Target, the transcription termination/antitermination protein NusG from Thiohalocapsa (possibly one domain of it): MSERLRWHVVRTKPRQETIALTNLQRQGYETFLPQYRTTIGKRRKPATVPLFPGYIFVGIQPAQQAYDPIRSTFGTLGLVRFGDRIPALPQHIIDTLRERERRILHPQATHFAPGDTVLIVDGPFAGLNGIFQVASGSERVRILLDLLGRTVTATVDKANIAPRP

Starting binder, a 121-residue nanobody: QVQLVESGGGLVQAGGSLRLSCAASGYTSSINVMGWFRQAPGKEREGVAAMNSVIGFTLYADSVKGRFTISRDKGKNTVYLQMDSLKPEDTATYYCAASTSVFFEDEFDHWGQGTQVTVSS

The binder's CDR3 meets a largely aromatic patch on the target, formed by Val9, Phe52, Tyr55 and Phe57, with Arg11 nearby. CDR2 lies against target Phe82, the Pro87 to Pro90 loop and helical Ile93, while CDR1 reaches Leu148. Numbering runs sequentially along each chain rather than by an antibody scheme.

Every structure and outcome here is computed, and none comes from measurement. Each mutant carries a mutation of the template, meaning the best design up to that point.

Does the F57Y mutant, in CDR2, gain or lose predicted affinity?

Prediction: Neither, and the template stays. Binder Phe57 lies against target Leu89, Pro90 and Ile93, whereas tyrosine keeps only Leu89. Its hydroxyl finds no steady partner on this nonpolar surface, though the reduced contact has no clear cost.

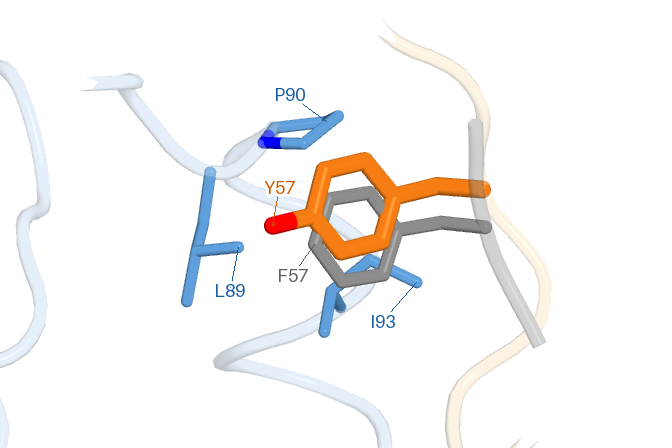
F57Y beside target Leu89, Pro90 and Ile93, with the old side chain gray, the new one orange and the target's residues blue. Only one of the repeated predictions is pictured each time, with dashes for its possible hydrogen bonds; the text counts only contacts that most of the models share.

Is S29L, in CDR1, expected to strengthen, weaken or preserve binding?

Prediction: It preserves binding, and Ser29 is kept. The serine only grazes target Leu147. Leucine makes a hydrophobic contact with target Ile131, but the binder also shifts position, and the new arrangement offers no net advantage.

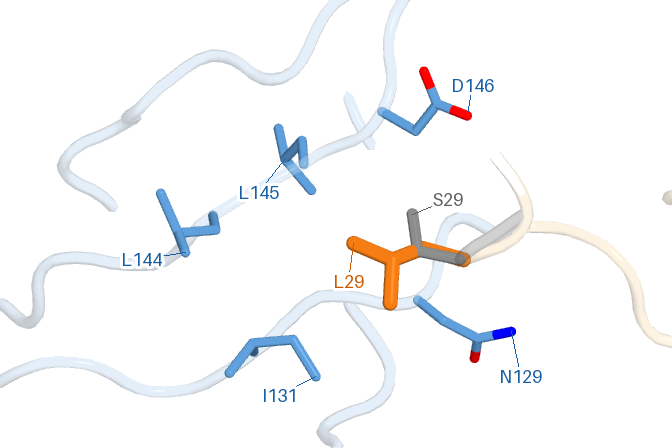
S29L near target Asn129, Ile131 and Leu144, with the old binder laid onto the new pose.

Where does the D106N mutant, in CDR3, land relative to the template?

Prediction: On par, so Asp106 remains. The aspartate hydrogen-bonds to the backbone of target Gly83. Asparagine instead rests against target Arg81, and their backbones form a hydrogen bond. The negative charge seems dispensable in this exchange.

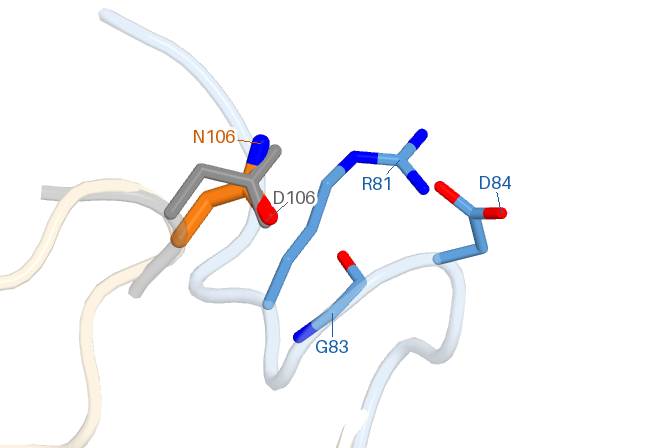
D106N beside target Arg81, Gly83 and Asp84.

True or false: the S53G mutant, in CDR2, is predicted to outperform the template.

Prediction: False, the two tie, and Ser53 stays. Neither serine nor glycine keeps steady contact with the target, so removing the side chain presumably changes little at the interface.

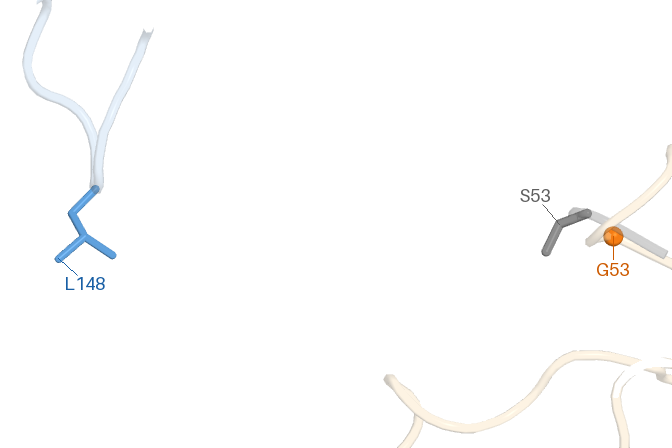
S53G shown with target Leu148.

What is the net effect of S101E, in CDR3, on modelled binding?

Prediction: No net effect, and the template is unchanged. Binder Ser101 only brushes target Tyr55, while glutamate hydrogen-bonds to it and forms a salt bridge with target Arg11. Binder Glu105 already engages both, and the cost of stripping water from another charge may cancel the benefit.

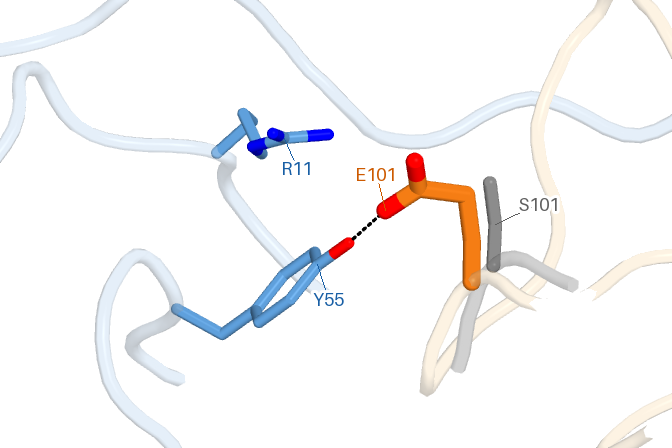
S101E beside target Arg11 and Tyr55.

Does the F103T mutant, in CDR3, gain or lose predicted affinity?

Prediction: It loses affinity and is set aside. Binder Phe103 nestles among target Val9, Phe52, Tyr55 and Phe57. With threonine, the binder cannot be placed reliably, so the new contacts are unknown. A short, partly polar side chain probably leaves this hydrophobic patch poorly covered.

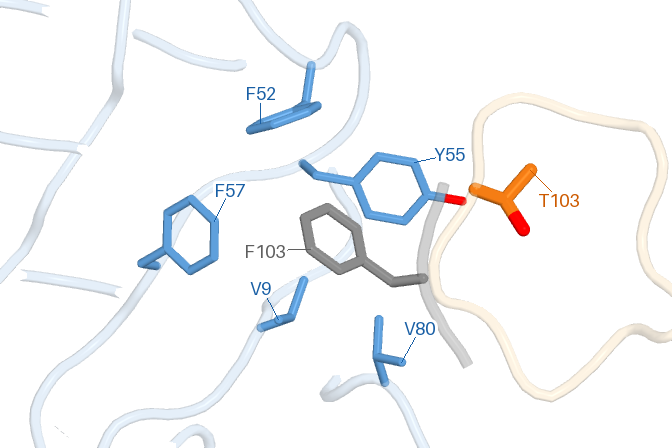
F103T among target Val9, Phe52, Tyr55 and Phe57, with the mutant laid onto the template's pose.

Is F103K expected to strengthen, weaken or preserve binding?

Prediction: It weakens binding, and the template keeps Phe103. The binder's placement is again uncertain. Lysine has the length that threonine lacks, but it would bring a charge into the nonpolar surroundings of the phenylalanine ring, which is likely to be costly.

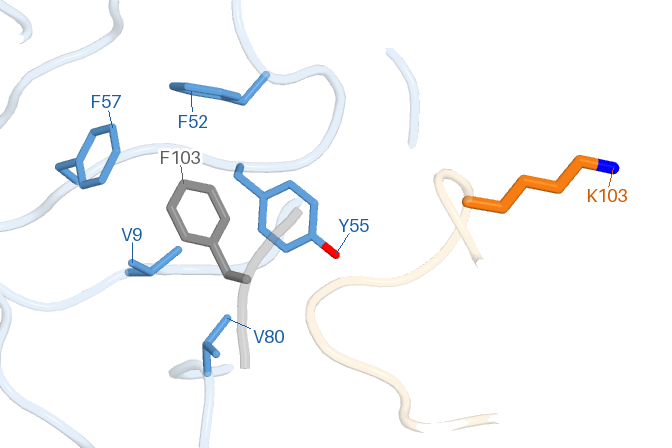
F103K among target Val9, Phe52, Tyr55 and Phe57, with the mutant laid onto the template's pose.

Where does the I31L mutant, in CDR1, land relative to the template?

Prediction: On par, so Ile31 stays. Isoleucine touches target Leu148, while leucine has no lasting partner. Elsewhere, binder Asp106 gains contact with target Arg81. Either the Leu148 contact is worth little or the two changes offset each other.

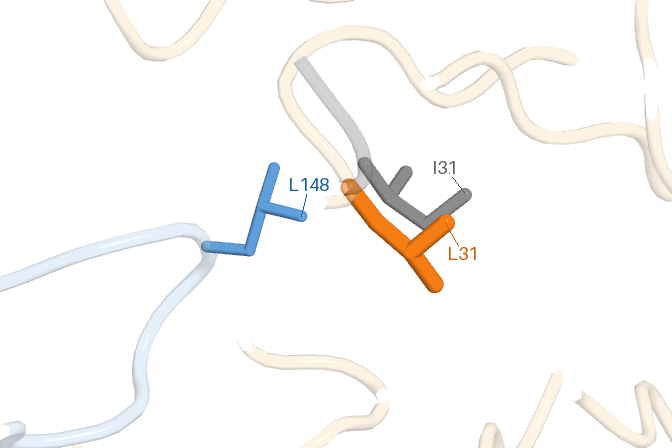
I31L next to target Leu148.

True or false: the F57W mutant is predicted to outperform the template.

Prediction: True, and it becomes the new template. Binder Phe57 covers target Leu89, Pro90 and Ile93. Tryptophan keeps Leu89 and Ile93 and, with less hold on Pro90, extends to Val9, Pro87 and Ala88. Binder Val102 also gains target Tyr55. The larger double ring appears to fill the space between strand, loop and helix better than phenylalanine or tyrosine.

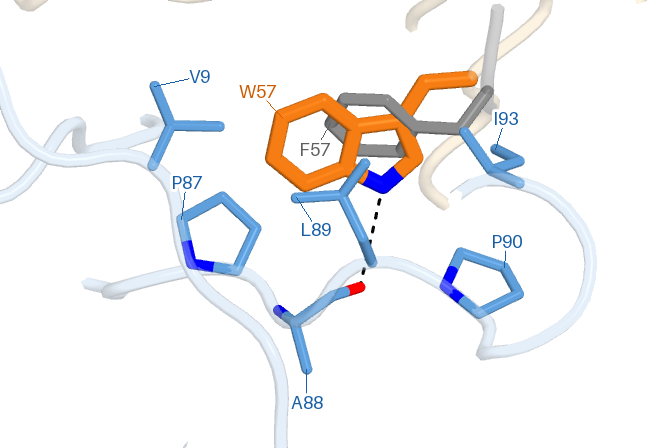
F57W among target Val9, Pro87 to Pro90 and Ile93, with the old binder laid onto the new pose.

What is the net effect of V102F, in CDR3, on modelled binding?

Prediction: A net gain, and Phe102 joins Trp57 in the template. Binder Val102 contacts target Phe52 and Tyr55, and phenylalanine keeps both while adding Pro53. Binder Tyr27 also picks up target Leu147. Aromatic rings sit well against proline and other aromatics, which plausibly explains the gain.

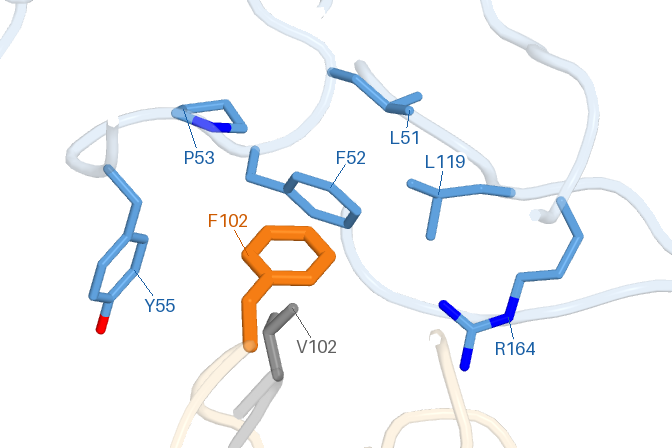
V102F beside target Phe52, Pro53 and Tyr55.

Does the W57F mutant gain or lose predicted affinity, now that Phe102 is present?

Prediction: It loses a great deal, and Trp57 stays. In this template the tryptophan spans target Val9, Pro87 through Pro90, and Ile93. Phenylalanine retreats to Leu89, Pro90 and Ile93, and binder Ile55 loses target Phe52. Phe102 evidently cannot make up for the smaller ring at position 57.

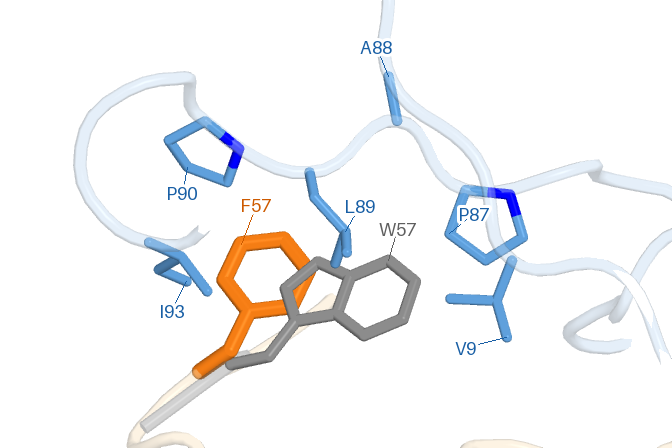
W57F among target Val9, Pro87 to Pro90 and Ile93.

Is G26S, in CDR1, expected to strengthen, weaken or preserve binding?

Prediction: It preserves binding, and Gly26 is retained. Glycine skims target Asp146, Leu148 and Gly149, while serine makes no steady contact and binder Tyr27 loses target Leu147. These contacts seem to contribute little.

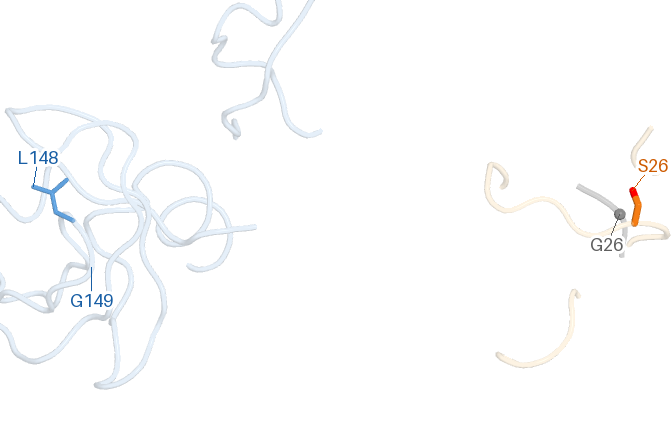
G26S near target Leu148 and Gly149.

Where does the S30L mutant, in CDR1, land relative to the template?

Prediction: Above it, so Leu30 is carried forward. Binder Ser30 has only a glancing contact with target Leu128, whereas leucine lies across the strand at Asn129, Gly130 and Ile131. The binder shifts, its Tyr27 trading target Leu147 for Ile131 and Leu144, and its Gln1 gaining a backbone hydrogen bond to target Thr151. Glycine's lack of a side chain may leave room for leucine to settle, and the repositioning may share in the gain.

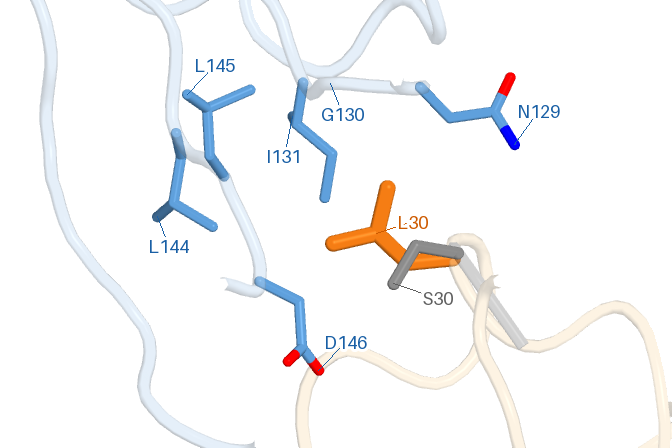
S30L near target Asn129, Gly130 and Ile131, with the old binder laid onto the new pose.

True or false: the F103L mutant is predicted to outperform the template.

Prediction: True, and Leu103 enters the template. Leucine meets the same target residues as phenylalanine (Val9, Phe52, Tyr55 and Phe57), so these contacts alone do not explain the gain. Elsewhere, binder Trp57 hydrogen-bonds to the backbone of target Ala88, binder Ser101 hydrogen-bonds to target Tyr55, and binder Asp62 settles against target Arg85. Unlike threonine or lysine, leucine is wholly nonpolar, and its smaller bulk than phenylalanine may let the surrounding interface close up.

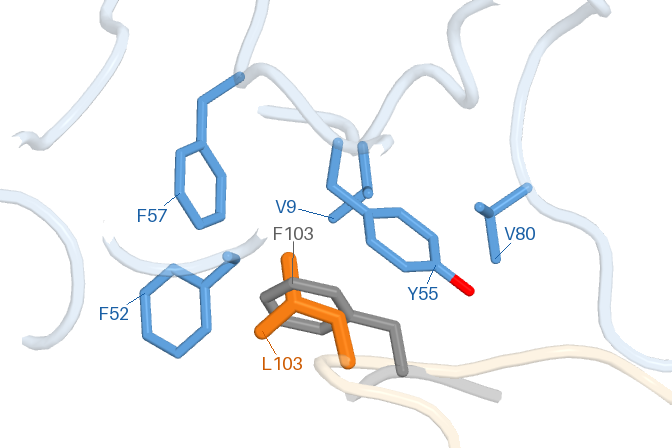
F103L among target Val9, Phe52, Tyr55 and Phe57.

What is the net effect of F104W, in CDR3, on modelled binding?

Prediction: A net loss, so Phe104 stays. Both residues lie against target Val80 and Phe82 and make a backbone hydrogen bond to Tyr55. Tryptophan adds a hydrogen bond to the backbone of target Arg81, while binder Phe102 and Asp109 gain target Gly127 and Gly149, respectively. However, binder Ser101 loses its bond to Tyr55, and binder Asp106 loses both Phe82 and its bond to Gly83. The larger ring probably displaces neighbours at a cost exceeding these gains.

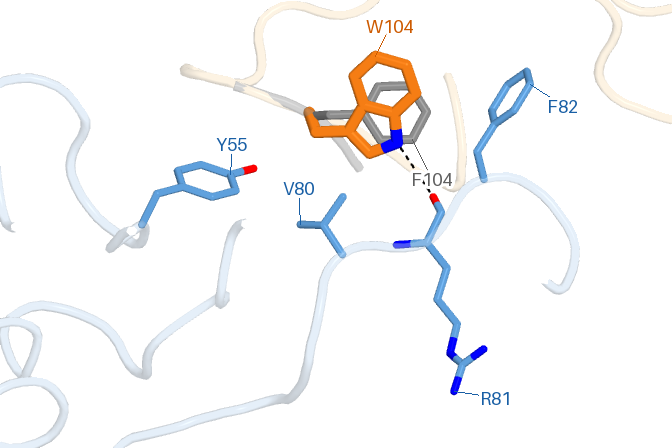
F104W beside target Tyr55, Val80, Arg81 and Phe82.

Does the L30I mutant gain or lose predicted affinity?

Prediction: It loses heavily and is dropped. Of leucine's target partners, Asn129, Gly130 and Ile131, isoleucine retains only Asn129. Binder Tyr27 trades target Thr151 for Asp146, and binder Val54 gains target Pro165, but binder Thr100 and Phe102 lose target Asp146 and Asn129, respectively. Isoleucine branches closer to the backbone than leucine, so shape seems to matter here as well as hydrophobicity.

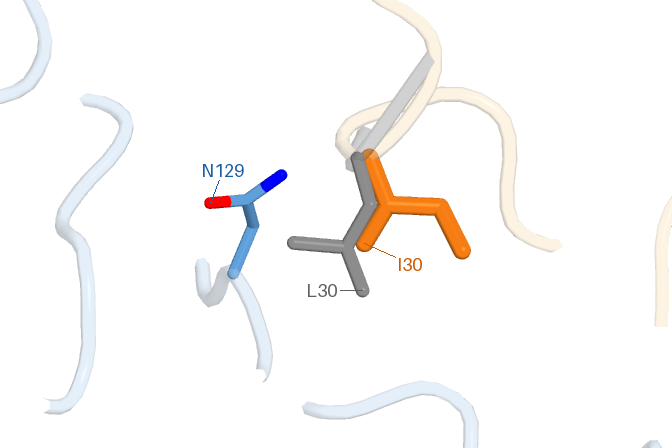
L30I beside target Asn129, with the old binder laid onto the new pose.

Is L30K expected to strengthen, weaken or preserve binding?

Prediction: It weakens binding greatly, and Leu30 stays. Lysine keeps none of leucine's contacts with the target strand. The binder shifts, its Tyr27 losing target Leu144 and Thr151 and its Thr100 losing target Asp146. A flexible, charged side chain probably prefers water to this surface, leaving CDR1 without its anchor.

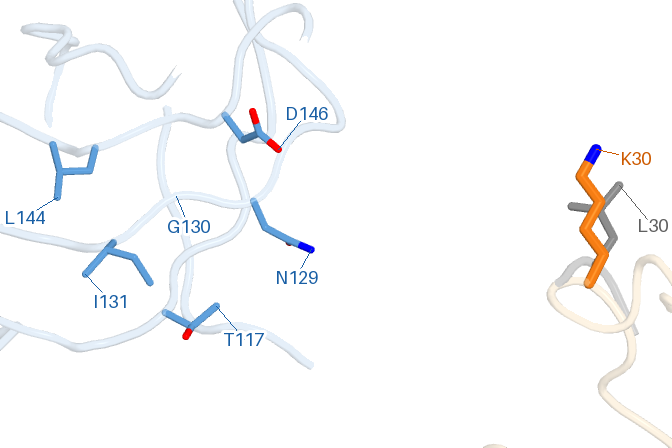
L30K near target Asn129, Gly130, Ile131, Leu144 and Asp146.

Where does the W57F mutant land relative to the template, now that Leu30 and Leu103 are present?

Prediction: Far below it, and Trp57 is kept. Phenylalanine touches target Pro87, Leu89 and Pro90 but gives up Val9, Ala88 and Ile93, and it has no ring NH for the hydrogen bond to Ala88. CDR3 loosens too, with binder Ser101, Leu103 and Asp106 losing target Tyr55, Val9 and Phe82, respectively. Tryptophan appears to support the neighbouring loop as well as its own contacts.

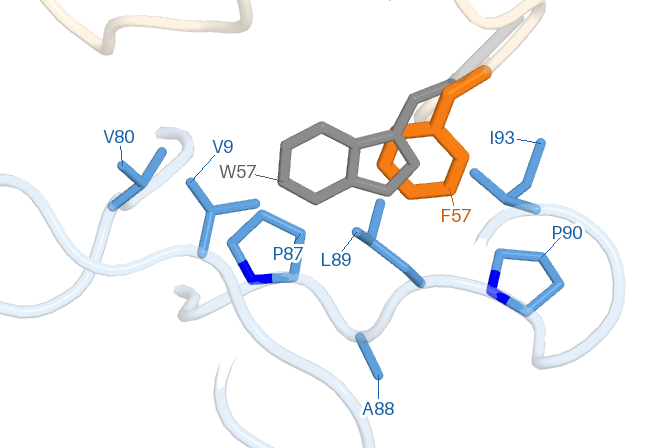
W57F among target Val9, Pro87 to Pro90 and Ile93.

The best design overall combines S30L, F57W, V102F and F103L. Its interface is modelled with confidence, and it is predicted to bind far better than the starting nanobody.

Final binder: QVQLVESGGGLVQAGGSLRLSCAASGYTSLINVMGWFRQAPGKEREGVAAMNSVIGWTLYADSVKGRFTISRDKGKNTVYLQMDSLKPEDTATYYCAASTSFLFEDEFDHWGQGTQVTVSS

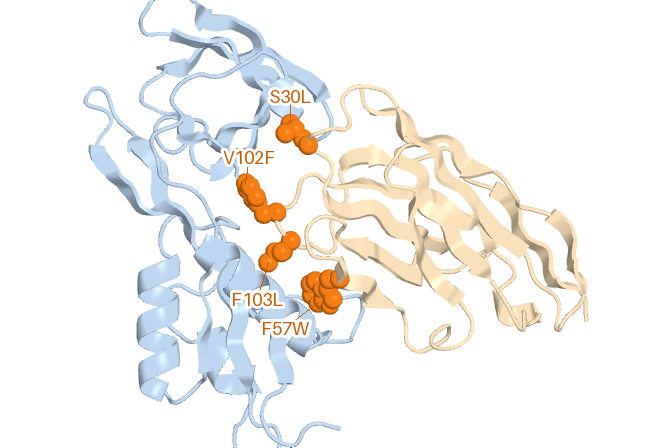
The whole final complex, with the target pale blue, the binder pale orange and the side chains that differ from the start as orange spheres.

The predictions favor well-fitted hydrophobic side chains at a few binder positions. Position 57 wants tryptophan, large enough to span target Val9, the Pro87 loop and Ile93, and able to hydrogen-bond to the Ala88 backbone. Position 102 favors an aromatic ring against target Phe52, Pro53 and Tyr55. Position 103 needs a sizeable nonpolar residue on the patch around target Val9 and Phe57, with leucine preferred to phenylalanine. Position 30 wants leucine across target Asn129 to Ile131, and position 104 is better served by phenylalanine than tryptophan against target Val80 and Phe82.

Around this core, binder Glu105 and Asp62 keep salt bridges with target Arg11 and Arg85, although adding another to Arg11 brings no predicted benefit. The substitutions tried at binder positions 26, 29, 31, 53, 101 and 106 make little difference. The predictions argue against lysine at 30 or 103, threonine at 103, isoleucine at 30, a smaller ring at 57 and a larger one at 104.